The target is a DUF3572 family protein from Rhizobium.

Target sequence: MKNRDIPPGAEETAVAVLGWLANEPDMLSRFLALSGVQPGQLREAVNDPGFLAGMLEFLMQHEPTLMAFCAATETKPETVVSAHQQYVRPSLDSGEY

Starting antibody Fv, numbered sequentially along each chain: VH: EVQLVQSGAEVKKPGESLKISCKGSGYNFDDHNIGWVRQMPGKGLEWMGIILPVFSSTRYSPSFQGQVTISADKSITTAYLQWSSLKASDTAMYYCARLTTNGKSVFIDLWGQGTLVTVSS VL: DIVMTQTPLSSPVTLGQPASISCRSSQSLVDNYGNTFLSWLQQRPGQPPRLLIYEASNRASGVPDRFSGSGAGTDFTLKISRVEAEDVGVYYCMQTDESPYTFGGGTKVEIK

Nothing was measured in a lab: every structure and outcome here was computed.

The first candidate combined VH Phe55 to Leu with VH Asn102 to Gln, which left the predicted hold on the target tighter than at the start. In CDR-H2, the phenylalanine had rested against target Ala22, Leu28 and Leu42. Leucine reached only Ala22, while neighboring VH Val54 gained contact with target Pro39. VH position 102, in CDR-H3, made no lasting contact either way. The smaller side chain may have let CDR-H2 settle differently, though neither mutation was tested alone. This candidate became the parent sequence.

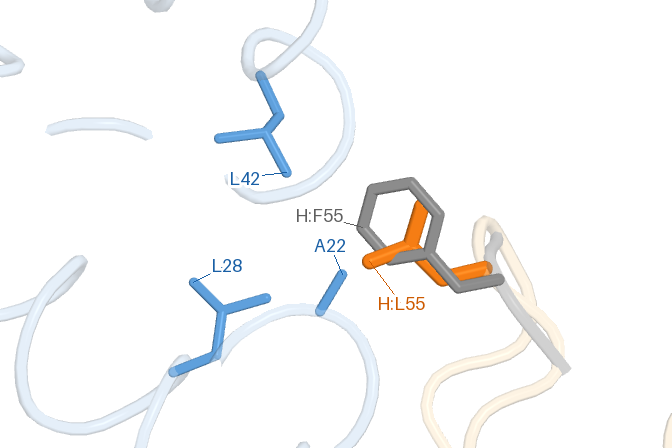
VH Phe55 to Leu near target Ala22, Leu28 and Leu42, with the old side chain gray, the new one orange and target residues blue. Each close-up shows one of several predicted models, with close polar atoms joined by dashes; the text goes by what most predictions agree on, which may be fewer bonds.

With VH Val54 to Phe and VL Phe37 to Leu in place, the binder was predicted to underperform the parent sequence. The new VH ring extended from target Pro39 to Gly40, and the CDR-L1 leucine still lay against target Arg30. However, VH Asn33 lost its hydrogen bond to target Ser29, and VL Tyr33 left target Gln61. Neither mutation was kept.

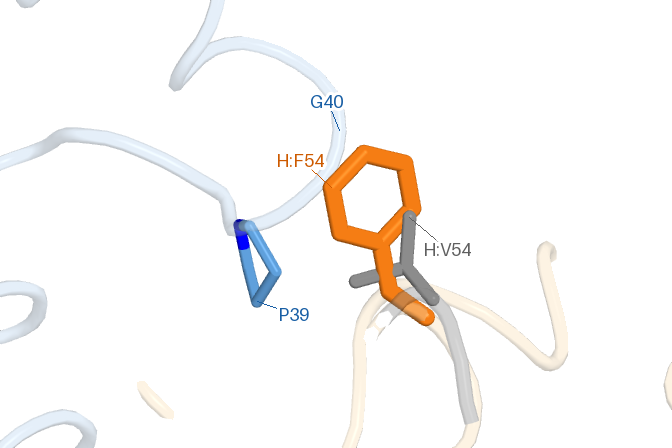
VH Val54 to Phe beside target Pro39 and Gly40.

Applied to the parent sequence, VH Ser105 to Thr favored predicted binding. Both side chains only grazed target Ala33 from CDR-H3, and VH Asn33 lost a hydrogen bond to the backbone of target Pro25, so the contacts did not explain the gain. The threonine was carried forward.

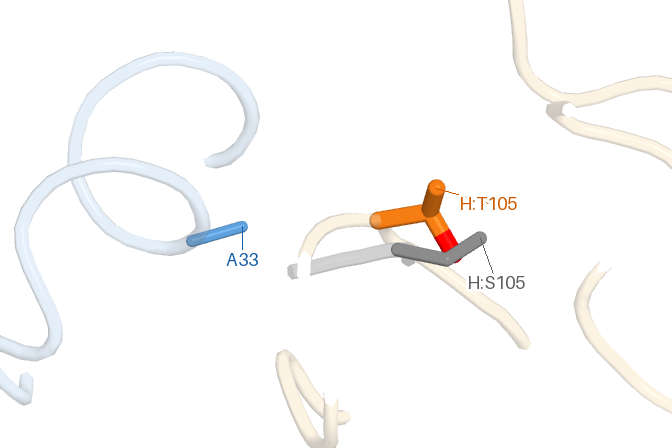
VH Ser105 to Thr beside target Ala33.

According to the prediction, VH Asp30 to Tyr with VL Ser99 to Arg made the binder far worse at holding the target. The aspartate had shared a backbone-to-backbone hydrogen bond with target Gly40, and the serine had hydrogen-bonded to target Asp26. The candidate could not be placed reliably on the target, leaving no new contacts to interpret. The parent sequence stayed.

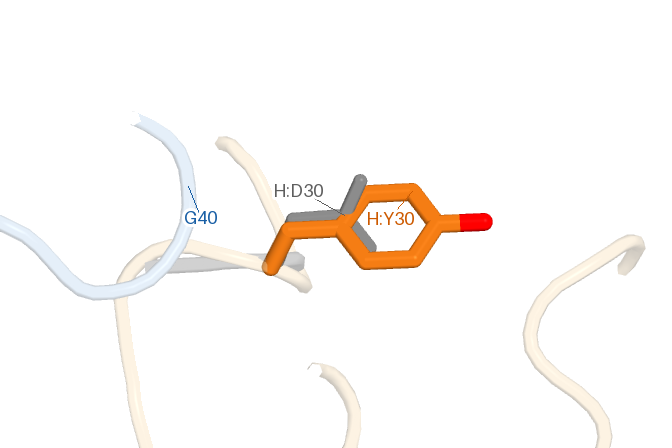
VH Asp30 to Tyr near target Gly40, with the candidate laid onto the parent's pose.

The modelled interaction between the target and the candidate carrying VH His32 to Tyr and VH Asn33 to Leu benefited. In CDR-H1, position 32 remained at the fringe of target Pro39, while position 33 traded a hydrogen bond to target Ser29 for packing against Pro25 and Ser29. VH Thr101 exchanged its hydrogen bond to target Gln38 for contact with target Leu32, and VH Gln102 settled against that glutamine. Leucine plausibly suited the nonpolar proline ring, but the credit belonged to the pair. Both joined the parent sequence.

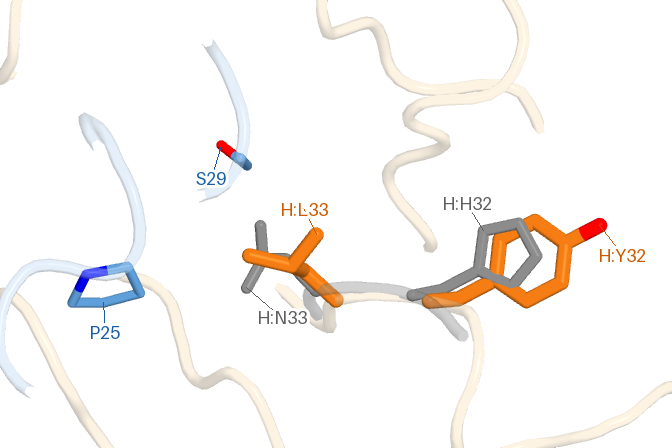
VH Asn33 to Leu and VH His32 to Tyr, with target Pro25 and Ser29.

VH Lys104 to Trp with VL Ser99 to His left the computed grip far looser than the parent's. The lysine had skimmed target Ala33 and Leu34, whereas tryptophan pressed against Leu34, Phe58 and His62. The new VL histidine hydrogen-bonded to target Asp26. Meanwhile, VH Asp30, Ser57 and Thr101 lost their respective contacts with target Gly40, Asn23 and Leu32, suggesting that the added bulk had shifted the binder. Both mutations were dropped.

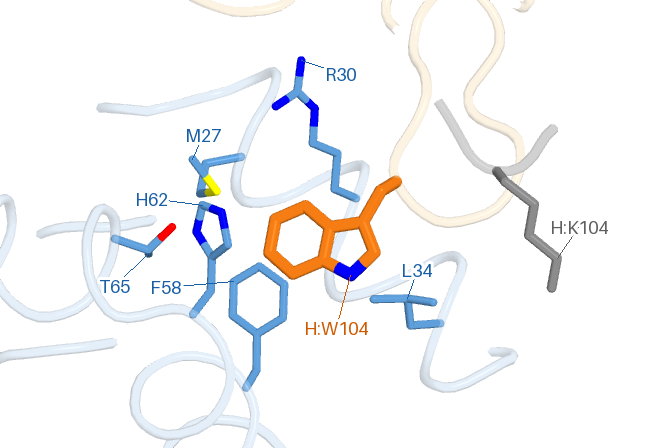
VH Lys104 to Trp among target Met27, Arg30, Leu34, Phe58, His62 and Thr65, with the parent laid onto the new pose.

With VH Leu33 to Tyr alone, the binder was expected to fall far short of the parent sequence. Tyrosine kept the packing against target Pro25 and Ser29, hydrogen-bonded to their backbones and reached Pro39. Those added contacts did not account for the decline, although the ring may have been too large for this spot. Leucine stayed.

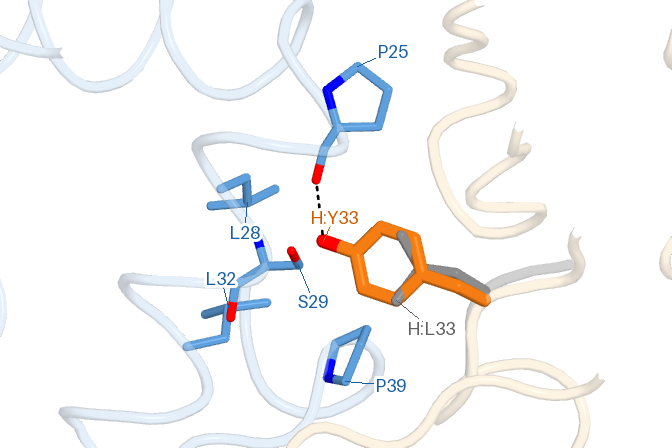
VH Leu33 to Tyr among target Pro25, Leu28, Ser29, Leu32 and Pro39.

Introduced into the parent sequence, VL Tyr101 to His was roughly neutral for predicted binding. The CDR-L3 tyrosine had only brushed target Asp26 and Ser29. Histidine formed a hydrogen bond to Asp26, but VH Arg59 lost its salt bridge to that same residue, so the changes may have cancelled out. The mutation was not retained.

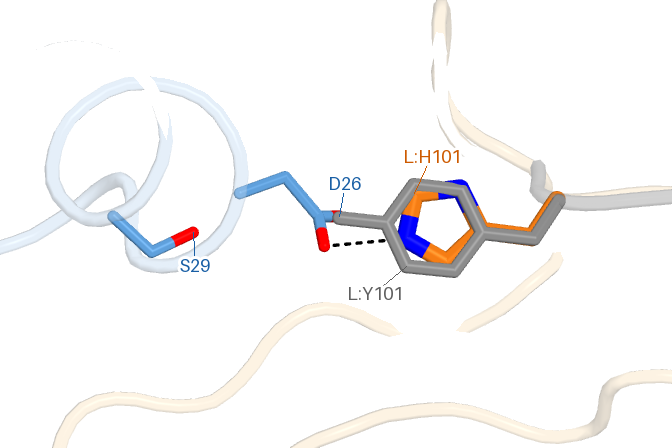
VL Tyr101 to His beside target Asp26 and Ser29.

In the prediction, VH Thr105 to Glu with VL Asp31 to Phe made the binder much poorer at holding the target. The glutamate, like threonine, hardly met target Ala33. In CDR-L1, phenylalanine turned marginal contact into packing against target Arg30, Leu34, Phe58 and His62, while VL Tyr33 lost target Gln61 and VH Ser57 lost target Asn23. Removing a negative charge near target Arg30 may have contributed. The pair was discarded.

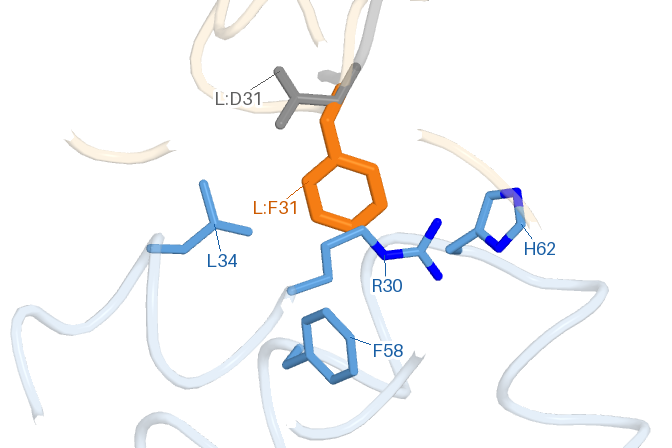
VL Asp31 to Phe among target Arg30, Leu34, Phe58 and His62.

For the candidate with VH Asp31 to Ser and VH Val106 to Asp, the computed interaction suffered badly. VH Asp31 had leaned on target Gln38 and hydrogen-bonded to the Gly40 backbone, and the valine had covered target Ser29. No trustworthy arrangement of the new complex emerged. Burying a charge in place of valine could be costly, but that remained a guess, and the parent sequence stood.

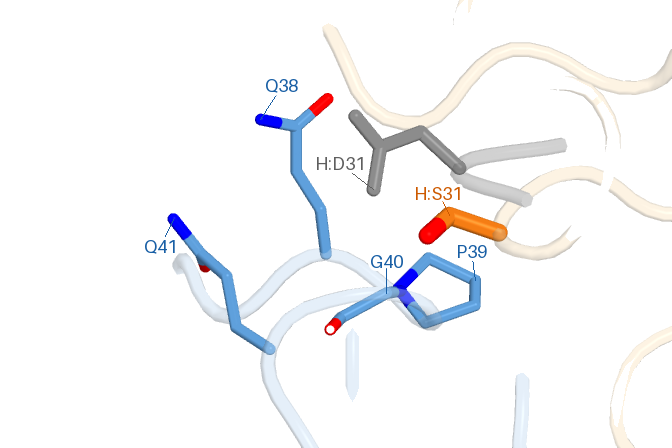
VH Asp31 to Ser near target Gln38, Pro39, Gly40 and Gln41, with the candidate laid onto the parent's pose.

VH Thr101 to Phe left the predicted hold much looser than the parent's. Threonine had fitted against Ser29, Leu32 and Ala33 on a target helix, and the ring gave up Leu32 while reaching Pro39. VH Asp30, Leu33 and Gln102 also lost their respective contacts with target Gly40, Ser29 and Gln38. There was probably too little room for an aromatic group, and threonine remained.

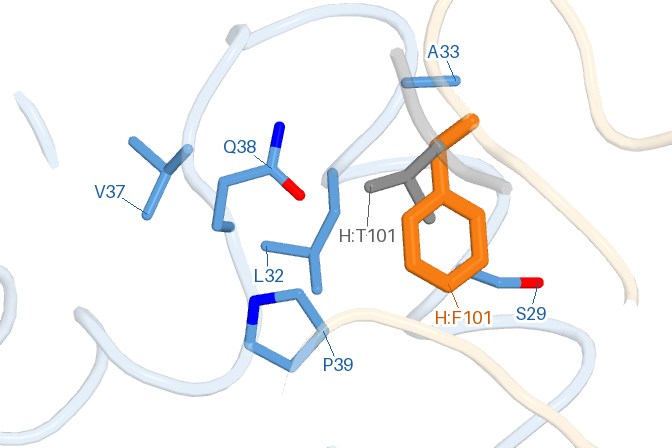
VH Thr101 to Phe among target Ser29, Leu32, Ala33, Val37, Gln38 and Pro39.

With VH Gly103 to Ala and VL Asp31 to Phe in place, the modelled binder trailed the parent sequence by a wide margin. Alanine lost the glycine's faint contact with target Ala33. Phenylalanine lay against target Leu34, Phe58, Gln61 and His62, apparently displacing VL Tyr33 from Leu34 and Gln61. The salt bridge from VH Arg59 to target Asp26 also disappeared. Neither mutation was adopted.

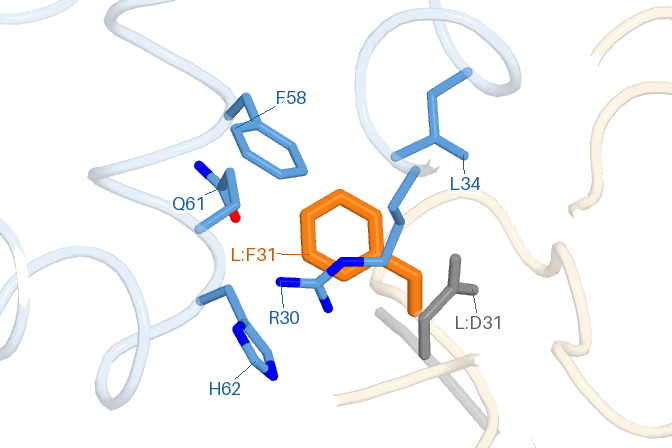
VL Asp31 to Phe among target Arg30, Leu34, Phe58, Gln61 and His62.

Applied together, VH Asp30 to Glu and VL Tyr33 to Asp strongly disfavored predicted binding. Glutamate preserved the backbone hydrogen bond with target Gly40. The new VL aspartate, however, scarcely reached target Leu34, where tyrosine had covered both Leu34 and Gln61, and VL Asn32 lost a hydrogen bond to target Gln61. The missing ring seemed the likelier cause, and the parent sequence was unchanged.

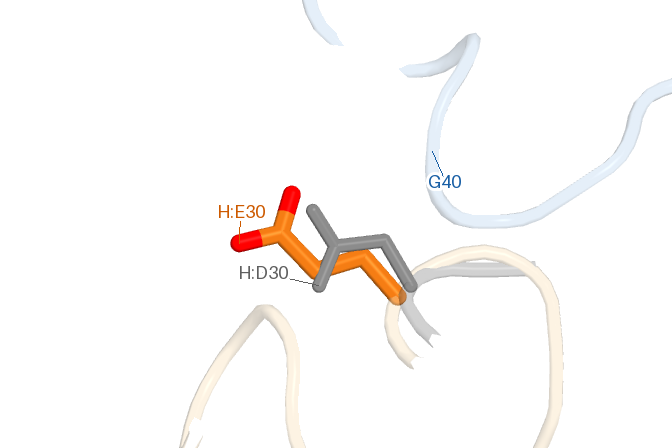
VH Asp30 to Glu beside target Gly40.

According to the prediction, VH Leu33 to Ile with VH Ser57 to Arg made the binder far worse at gripping the target. Isoleucine, which branches closer to the backbone than leucine, lost target Pro25 and only grazed Ser29 and Pro39. Arginine hydrogen-bonded to target Asn23 but gave up the serine's bond to the Ala22 backbone. Either change could have spoiled the fit around target Pro25, and both were set aside.

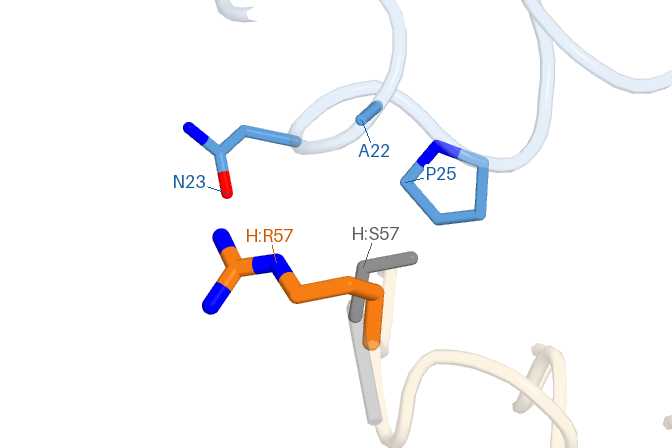
VH Ser57 to Arg beside target Ala22, Asn23 and Pro25.

The predicted interaction between the target and the candidate with VH Asp31 to Leu and VL Asp31 to Leu suffered heavily. The VH leucine touched target Gln38 and Gly40, but its nonpolar side chain could not replace the hydrogen bond to Gly40. The VL leucine lost the aspartate's light touch on target Arg30 and Leu34, and VH Arg59 lost its salt bridge to target Asp26. Both aspartates were retained.

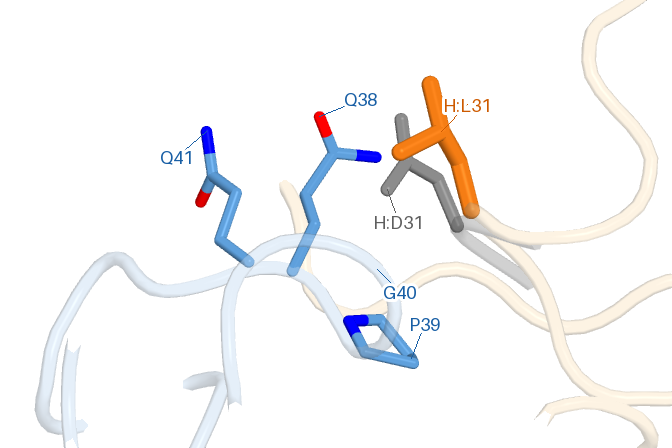
VH Asp31 to Leu near target Gln38, Pro39, Gly40 and Gln41.

VL Asp97 to Trp left the computed hold looser than the parent's. This CDR-L3 position kept its backbone hydrogen bond to target Arg30, but its salt bridge gave way to packing against Arg30 and His62. VH Ser57 also lost target Asn23, and VL Tyr33 lost target Gln61. The larger surface apparently did not make up for these losses, and the mutation was dropped.

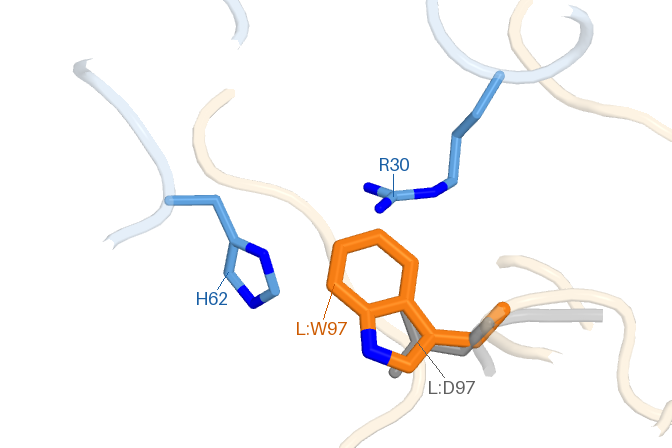
VL Asp97 to Trp beside target Arg30 and His62.

The best design overall was the fifth candidate, predicted to bind far better than the start. Its mutations were all in VH: His32 to Tyr, Asn33 to Leu, Phe55 to Leu, Asn102 to Gln and Ser105 to Thr.

Final sequence: VH: EVQLVQSGAEVKKPGESLKISCKGSGYNFDDYLIGWVRQMPGKGLEWMGIILPVLSSTRYSPSFQGQVTISADKSITTAYLQWSSLKASDTAMYYCARLTTQGKTVFIDLWGQGTLVTVSS VL: DIVMTQTPLSSPVTLGQPASISCRSSQSLVDNYGNTFLSWLQQRPGQPPRLLIYEASNRASGVPDRFSGSGAGTDFTLKISRVEAEDVGVYYCMQTDESPYTFGGGTKVEIK

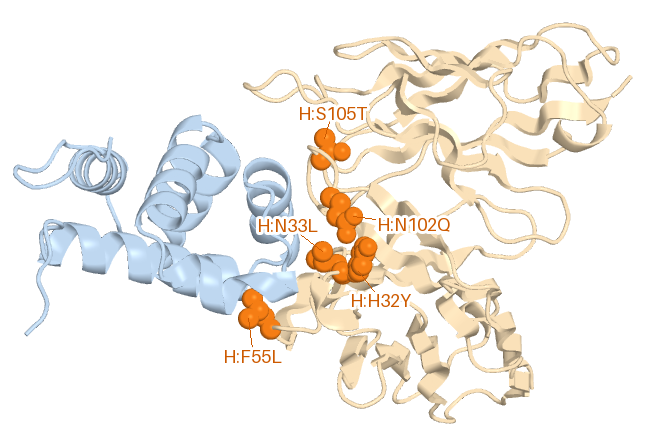
The whole final complex, with the target pale blue, the binder pale orange and side chains that differ from the start as orange spheres.

Against this target, the predictions favored moderately sized aliphatic side chains around its prolines: VH Leu33 and Ile50 on target Pro25, and VH Leu52 and Val54 on target Pro39, with VH Leu55 nearby on target Ala22. Compact residues accompanied the best result at VH Ser57, bonded to the target Ala22 backbone, and at VH Thr101 and Val106, against the helix bearing target Ser29. Threonine was preferred to serine at VH position 105, for no evident structural reason.

The favored design also matched charges, pairing VH Arg59 with target Glu24 and Asp26, and VL Asp97 with target Arg30. It held target Gly40 through hydrogen bonds from VH Asp30 and Asp31, and target Gln61 through VL Asn32. Aromatic packing came from VL Tyr33 on target Leu34 and Gln61, and from VL Phe37 on target Arg30.

The clearest things to avoid were large aromatic residues at VH positions 33 and 101 and VL position 97, each disfavored on its own. Evidence against hydrophobic replacements for VL Asp31, or tryptophan at VH position 104, came only from paired mutations. In general, the predictions favored preserving the existing fit and charge pairs over adding bulk to reach more of the target.